# Mutating a nanobody against a bacterial plasmid maintenance system antidote-like protein

The surface this nanobody covers is mostly helical, with a patch of hydrophobic side chains and several glutamates alongside. It belongs to a bacterial plasmid maintenance system antidote-like protein. All structures and binding effects below are inferred by computation, and none has been measured.

Target sequence: MESADLIPPVHPGEILKEEFLKELGLSHHSLAQSLGVAQRRVDEILEGRSDVDADMALRLARFFGMSPEFWMGIQNHYDLDTAEQKFRSELEAITPLAAPH

Starting nanobody: QVQLVESGGGLVQPGGSLRLSCAASGRTEDIRYMNWVRQPPGKGLEWVSGIIAKYDLPVYADSVEGRFTIIRDNDKKMVYLQMTSLKTEDTAVYYCAKDPLPFIPSRLGEVSEGQGTQVTVSS

Predicted starting complex, target first:
Amino acid sequence: MESADLIPPVHPGEILKEEFLKELGLSHHSLAQSLGVAQRRVDEILEGRSDVDADMALRLARFFGMSPEFWMGIQNHYDLDTAEQKFRSELEAITPLAAPH
Amino acid sequence: QVQLVESGGGLVQPGGSLRLSCAASGRTEDIRYMNWVRQPPGKGLEWVSGIIAKYDLPVYADSVEGRFTIIRDNDKKMVYLQMTSLKTEDTAVYYCAKDPLPFIPSRLGEVSEGQGTQVTVSS
């Protein structure tokens, strides 16, 4: 099991805030307007309270001119890291099908 | 004022491996995002993988997930793409590109228009 104990899982909202909005000088309101979504939806992502789902990944990708897989990849990594930390004991109790190493 | 030089391409059979290198020089301070894009024959640019420096966070396109690994070496100012289980669909010229938003060419950045490095996967 890979460990991220020294580095907390990185929510895609942090990437959006720190590497995109801050660097481009975009407000939360301006982003929501450009994406065609309610500002609350953007705020929840930026605060780490909501996932970037496929719909949002496609909107972000269209607006920023990038692959939606960028956003889905960050979300997937966050979800797996978070779940691994939360359920470590339960996961370690599962015996792999391929038998002992 | 950052120069990026790709190398390490070649001809391999399906299932083979290659390691691409991206050497950065010039004003490399504060590079925040490094990534690999590729251009298959007769097609446009396709994002492959990137690494967000502040978080040491790699990301991958679905088509390469589990087969390619992006590796950053800050001391040597290098980024690598370790490719395994290569498929004919991976045939392309590979380019590295830098921060902050490599996929917004009309606004922020340049995708490196250097020579790139050719990867050919053919039986």

Numbering runs sequentially along each chain, without an antibody scheme. At the start, binder W47, I52 and V59 gather around target F70, while binder L57 lies against target I74 and H77. Binder Y55 hydrogen-bonds to target E14, and binder R32 forms salt bridges with target E19 and E23. Every mutation is in the binder, and each design is built on and compared with the working design, meaning the best so far.

## Y33I and K54R

Together, Y33I and K54R are predicted to be affinity-enhancing. Y33 has no steady partner, whereas the isoleucine sits against target F20. K54 only grazes target E19, whereas the arginine forms a salt bridge with target E18. Binder I52, V59 and P100 also pick up target I74, G73 and F20, respectively.

Closer hydrophobic packing and better charge pairing could both contribute, and this comparison cannot separate them. Both mutations enter the working design.

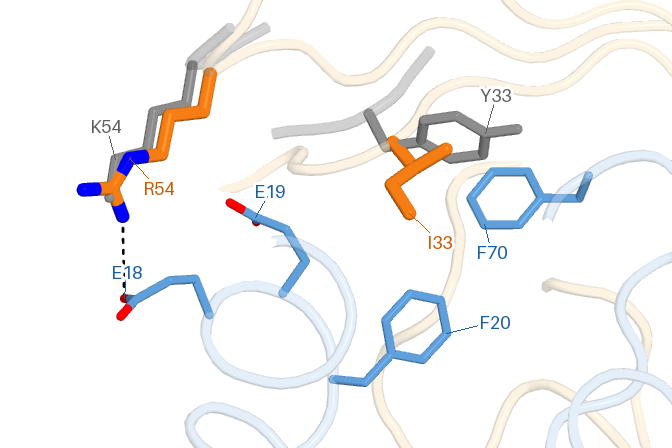
Y33I and K54R near target E18, E19, F20 and F70, with old side chains gray, new ones orange and target residues blue. Dashes in these pictures mark polar contacts in a single prediction; the text follows the consensus of the predictions, so the two can differ.

## R32K and I52Q

Computed against the working design, R32K with I52Q is strongly negative for binding. Beforehand, R32 pairs with target E19 and E23, and I52 nestles among target I15, F70 and I74. The mutant cannot be placed reliably, so its contacts are unknown. A polar amide in that greasy spot is plausibly costly, but either mutation could contribute. Neither is kept.

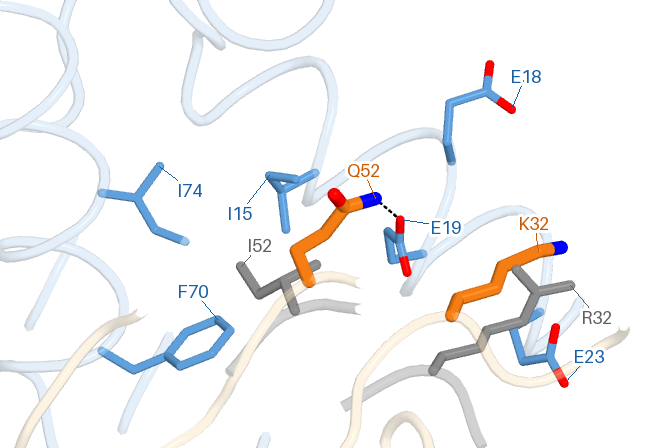
R32K and I52Q with target I15, E19, E23, F70 and I74.

## D56Y

It would seem that D56Y leaves predicted affinity lower. Neither aspartate nor tyrosine holds a steady contact with the target here, so the contacts do not explain the loss. D56 stays.

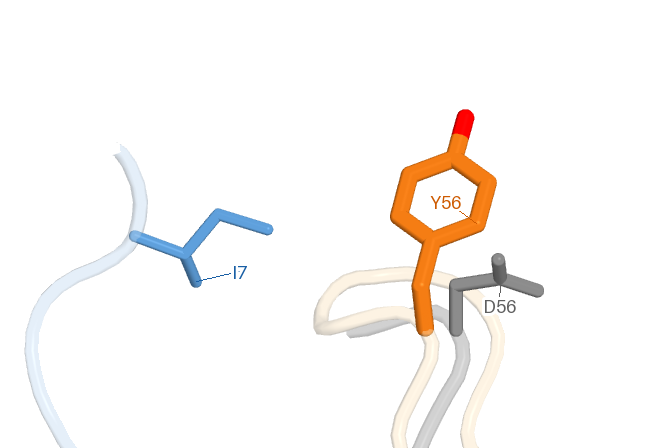
D56Y with target I7.

## P105L

Against the target, P105L is predicted to perform worse than the working design. Neither residue engages the target steadily. Proline restricts the backbone and might help shape the nanobody's long third binding loop, though that is conjecture. The proline is retained.

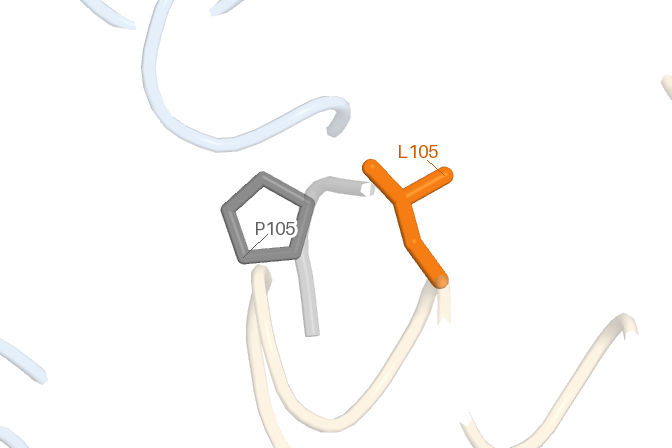
P105L, with the old binder overlaid on the new pose and no target residue close enough to show.

## R32K

What R32K does on its own, basically, is reduce predicted binding. Arginine forms salt bridges with target E19 and E23, while lysine merely rests against E19. The charge is unchanged, so geometry probably matters: arginine's broad guanidinium group can span neighboring carboxylates more easily than lysine's single amine. R32 stays.

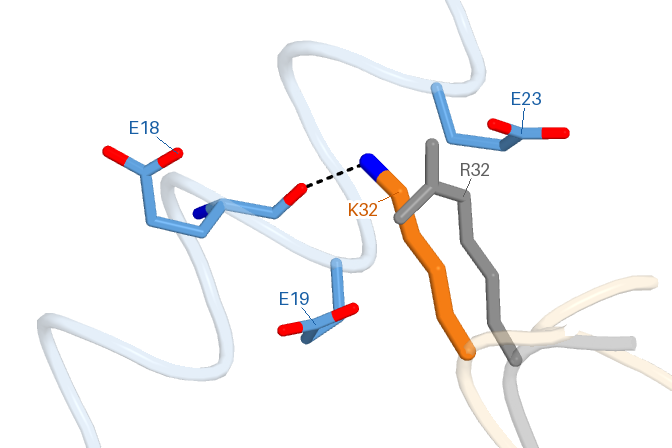
R32K beside target E18, E19 and E23.

## L57E

The L57E variant's modelled affinity is far lower than the working design's. Leucine lies against target I74 and H77, but glutamate only brushes H77, and a backbone hydrogen bond between binder D62 and target E69 disappears. A carboxylate, which is costly to strip of water, is probably a poor cover for this surface. The mutation is dropped.

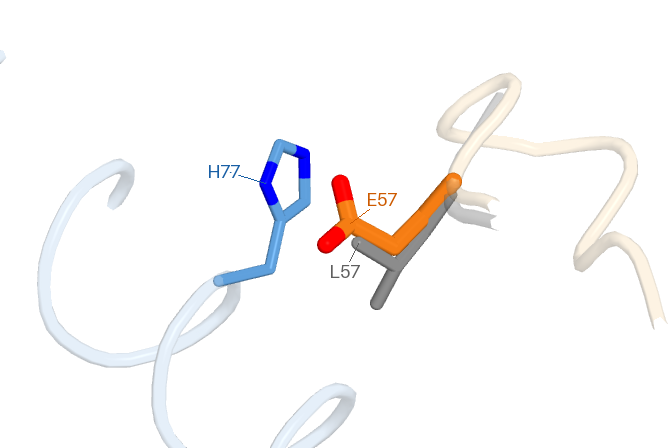
L57E near target H77, with the old binder overlaid on the new pose.

## D99Y

The prediction classes D99Y as affinity-enhancing. Aspartate has no steady target partner, while tyrosine reaches target F20. Next door, binder P100 trades its contact with F20 for one with target E23. An aromatic ring likely suits the phenylalanine much better than a short, charged side chain does. D99Y joins Y33I and K54R in the working design.

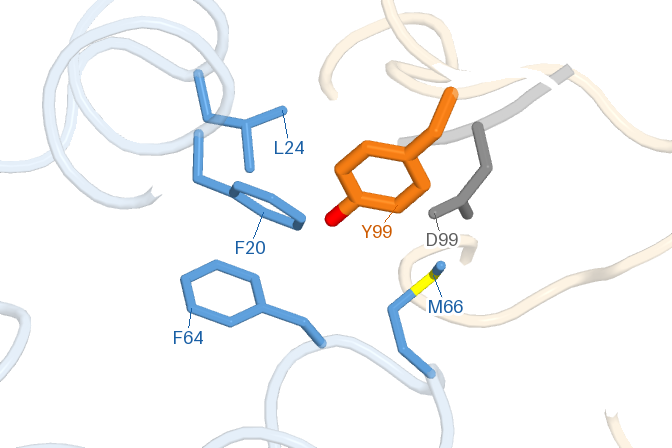
D99Y with target F20, L24, F64 and M66.

## L108I

Computed against the working design, L108I is about flat for binding. Neither isomer makes a lasting target contact, which fits the small effect of moving a branch point. The working design keeps leucine.

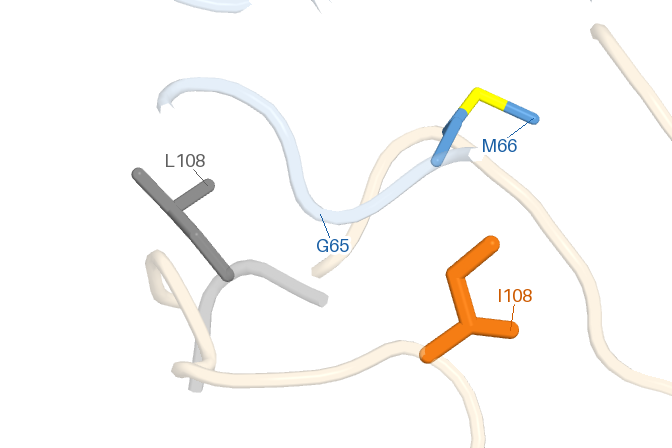
L108I near target G65 and M66, with the old binder overlaid on the new pose.

## I33Y and L108V

It would seem that I33Y with L108V lowers computed affinity. In the working design, I33 touches target F20 and F70, and the restored tyrosine holds neither. The pose shifts, and binder R32, I52 and V59 lose their packing against target E23, I74 and G73, respectively.

Position 108 has no steady contact either way. That makes position 33 the likelier cause, although it is not isolated here. Both mutations are discarded.

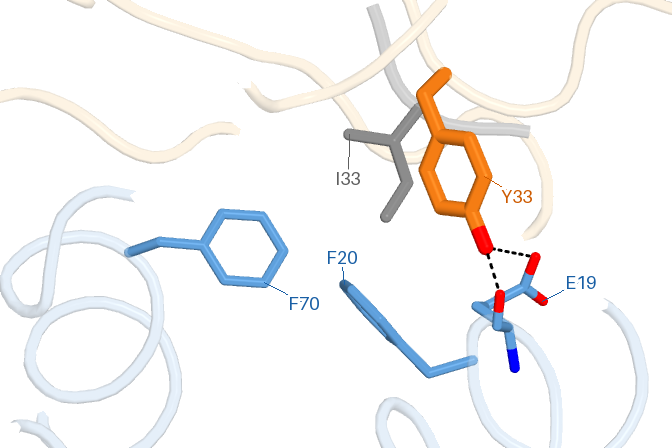
I33Y with target E19, F20 and F70.

## G109A

G109A is predicted to perform on par with the working design. The added methyl group finds no target partner, and glycine has none either. Binder P100 loses touch with target E23 at no evident cost. G109 stays.

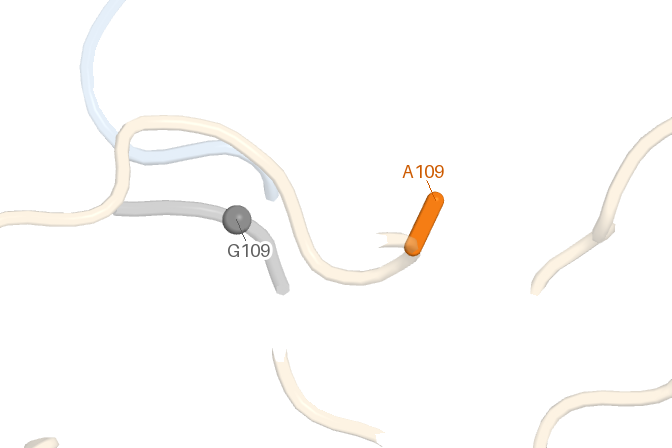
G109A, with the old binder overlaid on the new pose and no target residue in drawing range.

## I52Y

What I52Y does is sharply reduce predicted binding. Tyrosine touches the same target residues as isoleucine (I15, F70 and I74), but the pose moves. Binder R32 loses its salt bridge to target E23, and binder W47 leaves target E69.

New contacts, including a hydrogen bond from binder Y55 to the backbone of target V10, do not compensate. The ring is probably too bulky to fit without displacing the rest of the interface, so I52 remains.

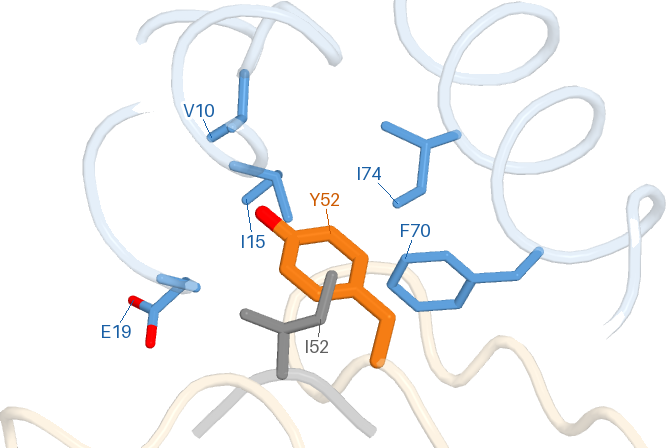
I52Y among target V10, I15, E19, F70 and I74.

## N35M

Seemingly, the N35M variant's predicted affinity is about the same as the working design's. Asparagine scarcely reaches target M66, whereas methionine settles against it, as binder Y99 now does too. Added contact need not bring a net gain, and N35M is not carried forward.

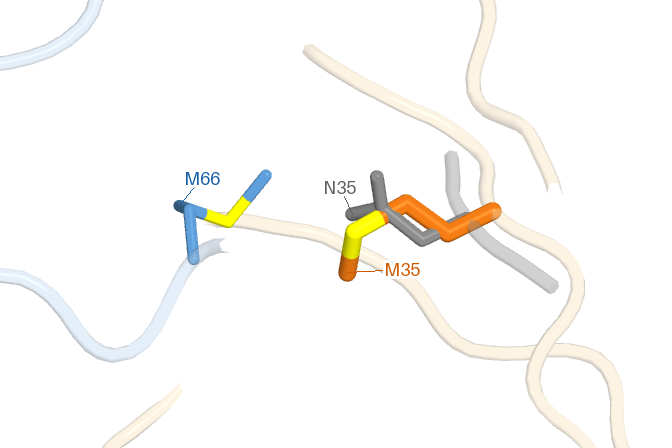
N35M beside target M66.

## R32W and Y99L

R32W with Y99L is predicted to be strongly affinity-reducing. Tryptophan leans on target E19 but cannot replace arginine's salt bridges to E19 and E23. Leucine at 99 touches target M66 instead of F20. Losing the charge pairing and the aromatic contact could each hurt, in unknown proportions. Neither mutation is kept.

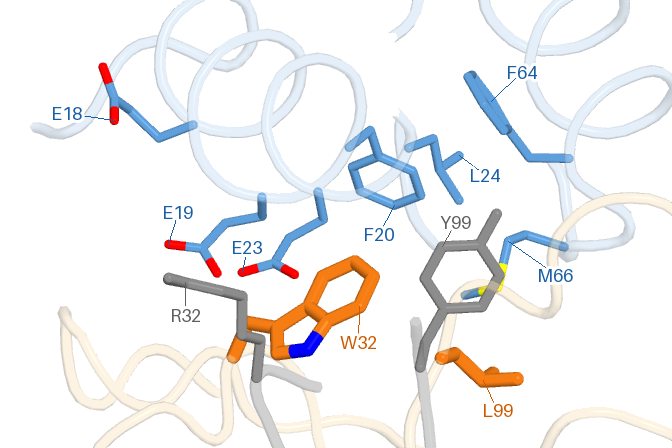
R32W and Y99L with target E19, F20, E23, M66 and their neighbors.

## L57S

Computed against the working design, L57S is strongly negative for binding. Serine still touches target H77, as leucine does, but the nanobody repositions. Binder R32 gives up target E23 and gains a salt bridge with target E14, while binder I33 comes off target F20. Leucine's nonpolar bulk may help hold the pose in a way a small polar group cannot. L57 stays.

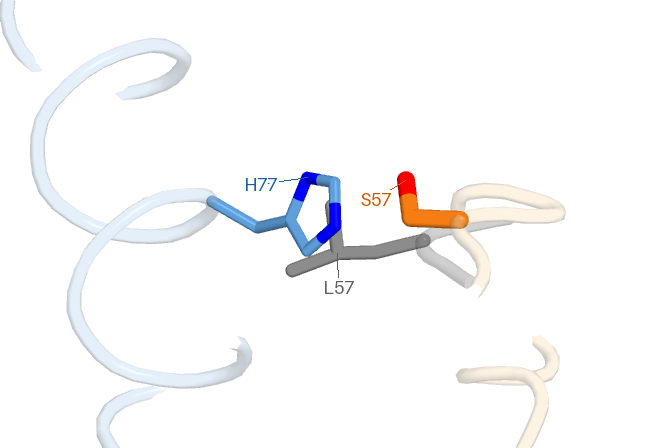
L57S near target H77, with the old binder overlaid on the new pose.

## I33F

It would seem that I33F leaves modelled affinity lower. Phenylalanine keeps isoleucine's contacts with target F20 and F70 and adds target E19, but binder Y99 loses F20 as nearby contacts rearrange. The larger ring may crowd this site, which would also fit the results with tyrosine. Isoleucine is retained.

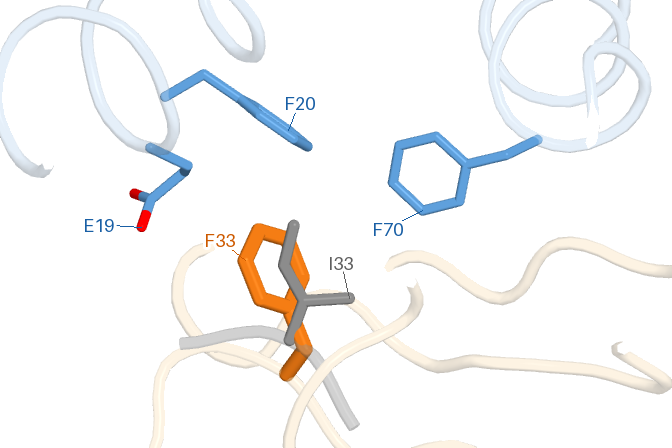
I33F with target E19, F20 and F70.

## P100E

Against the target, P100E is predicted to perform better than the working design. Proline touches target E23, while glutamate has no steady partner, so any benefit looks indirect. Binder Y99 gains a hydrogen bond to the backbone of target F64, and both it and binder W47 now meet target M66. Binder R54 loses its salt bridge with target E18.

Removing proline may free the loop to seat Y99 better. P100E enters the working design.

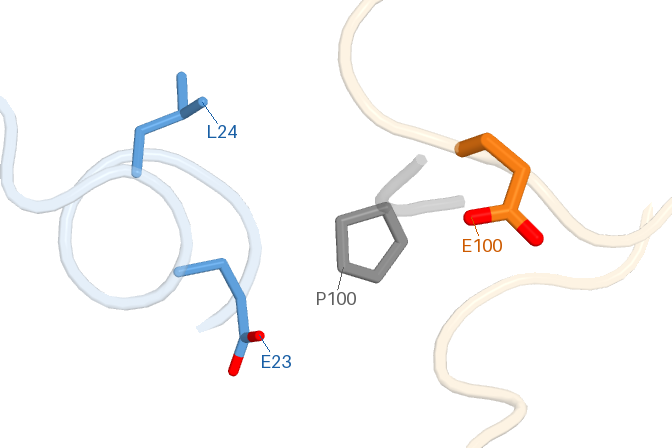
P100E near target E23 and L24.

## R54I and V59I

Basically, R54I with V59I cuts predicted binding sharply. R54, now paired with target E19, becomes an uncharged residue that hardly reaches it. V59 fits against target F70, G73 and I74, and the larger isoleucine loses F70. The pose shifts, taking binder W47 off target M66 and binder L57 off target I74. Lost charge and crowding are both plausible causes, and neither mutation is kept.

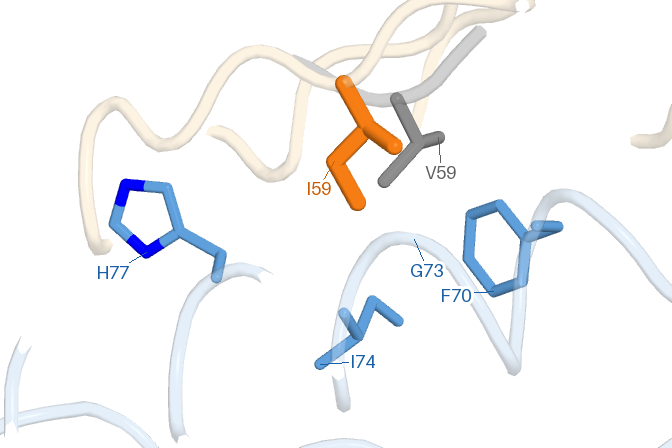
V59I with target F70, G73, I74 and H77.

## L57A

The L57A variant's expected affinity is lower than the working design's. Alanine falls short of target I74 and H77, both of which leucine reaches, and binder W47 loses target M66. Along with the glutamate and serine results, this suggests that the site needs both reach and hydrophobicity. Leucine stays.

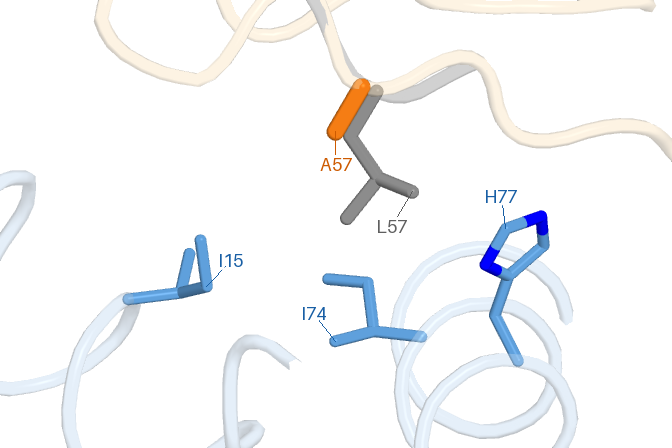
L57A with target I15, I74 and H77.

## N35W and Y99V

The prediction classes N35W with Y99V as affinity-reducing. Tryptophan makes fuller contact with target M66 than asparagine does, but binder W47 loses that residue. Valine gives up tyrosine's contacts with target F20 and M66 and its hydrogen bond to the target F64 backbone. Those losses may outweigh the gain, though the mutations are not tested separately. Both are dropped.

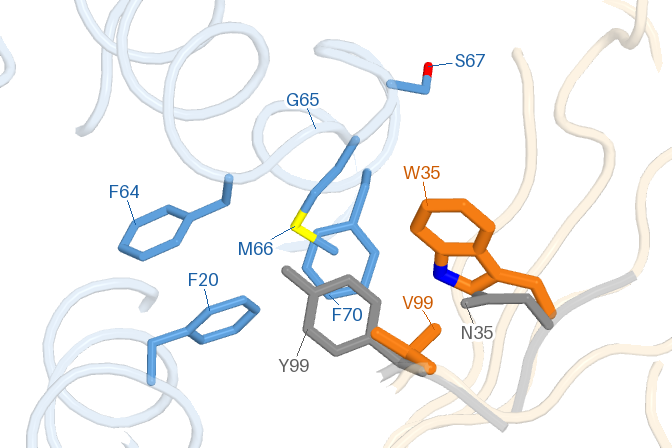
N35W and Y99V with target F20, F64, G65, M66, S67 and F70.

## Y33I, K54R, D99Y and P100E combined

The best design overall carries Y33I, K54R, D99Y and P100E. It is predicted to bind far better than the starting nanobody, and its interface is modelled with confidence.

Final sequence: QVQLVESGGGLVQPGGSLRLSCAASGRTEDIRIMNWVRQPPGKGLEWVSGIIARYDLPVYADSVEGRFTIIRDNDKKMVYLQMTSLKTEDTAVYYCAKYELPFIPSRLGEVSEGQGTQVTVSS

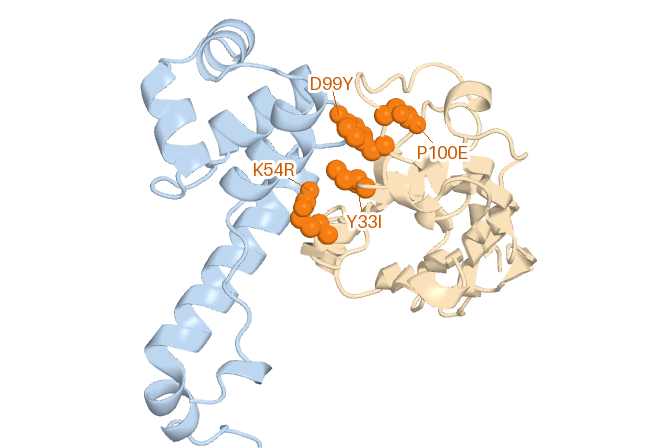
The whole final complex, with the target pale blue, the binder pale orange and side chains that differ from the start as orange spheres.

## What this target wants from a binder

The predictions favor medium-sized aliphatic side chains over the target's hydrophobic patch. Binder I33 covers target F20 and F70, binder I52 and V59 share target F70 and I74, and binder L57 reaches target I74 and H77. An aromatic is favored at binder position 99, where tyrosine meets target F20 and, with glutamate replacing proline at 100, also target M66 and the F64 backbone. Binder W47 and Y55 contribute contacts too, but no alternatives are tested.

Along the acidic stretch, the predictions favor arginine at binder position 32, bridging target E19 and E23. Arginine also looks useful at 54, although that position only changes in paired mutations.

They disfavor rings at binder positions 33 and 52, small or charged residues at 57, and even the conservative swap to lysine at 32. Lack of contact does not make a position free to change, since D56Y and P105L both lower predicted binding. For any new contact, check whether the existing hydrophobic fit and salt bridges survive it.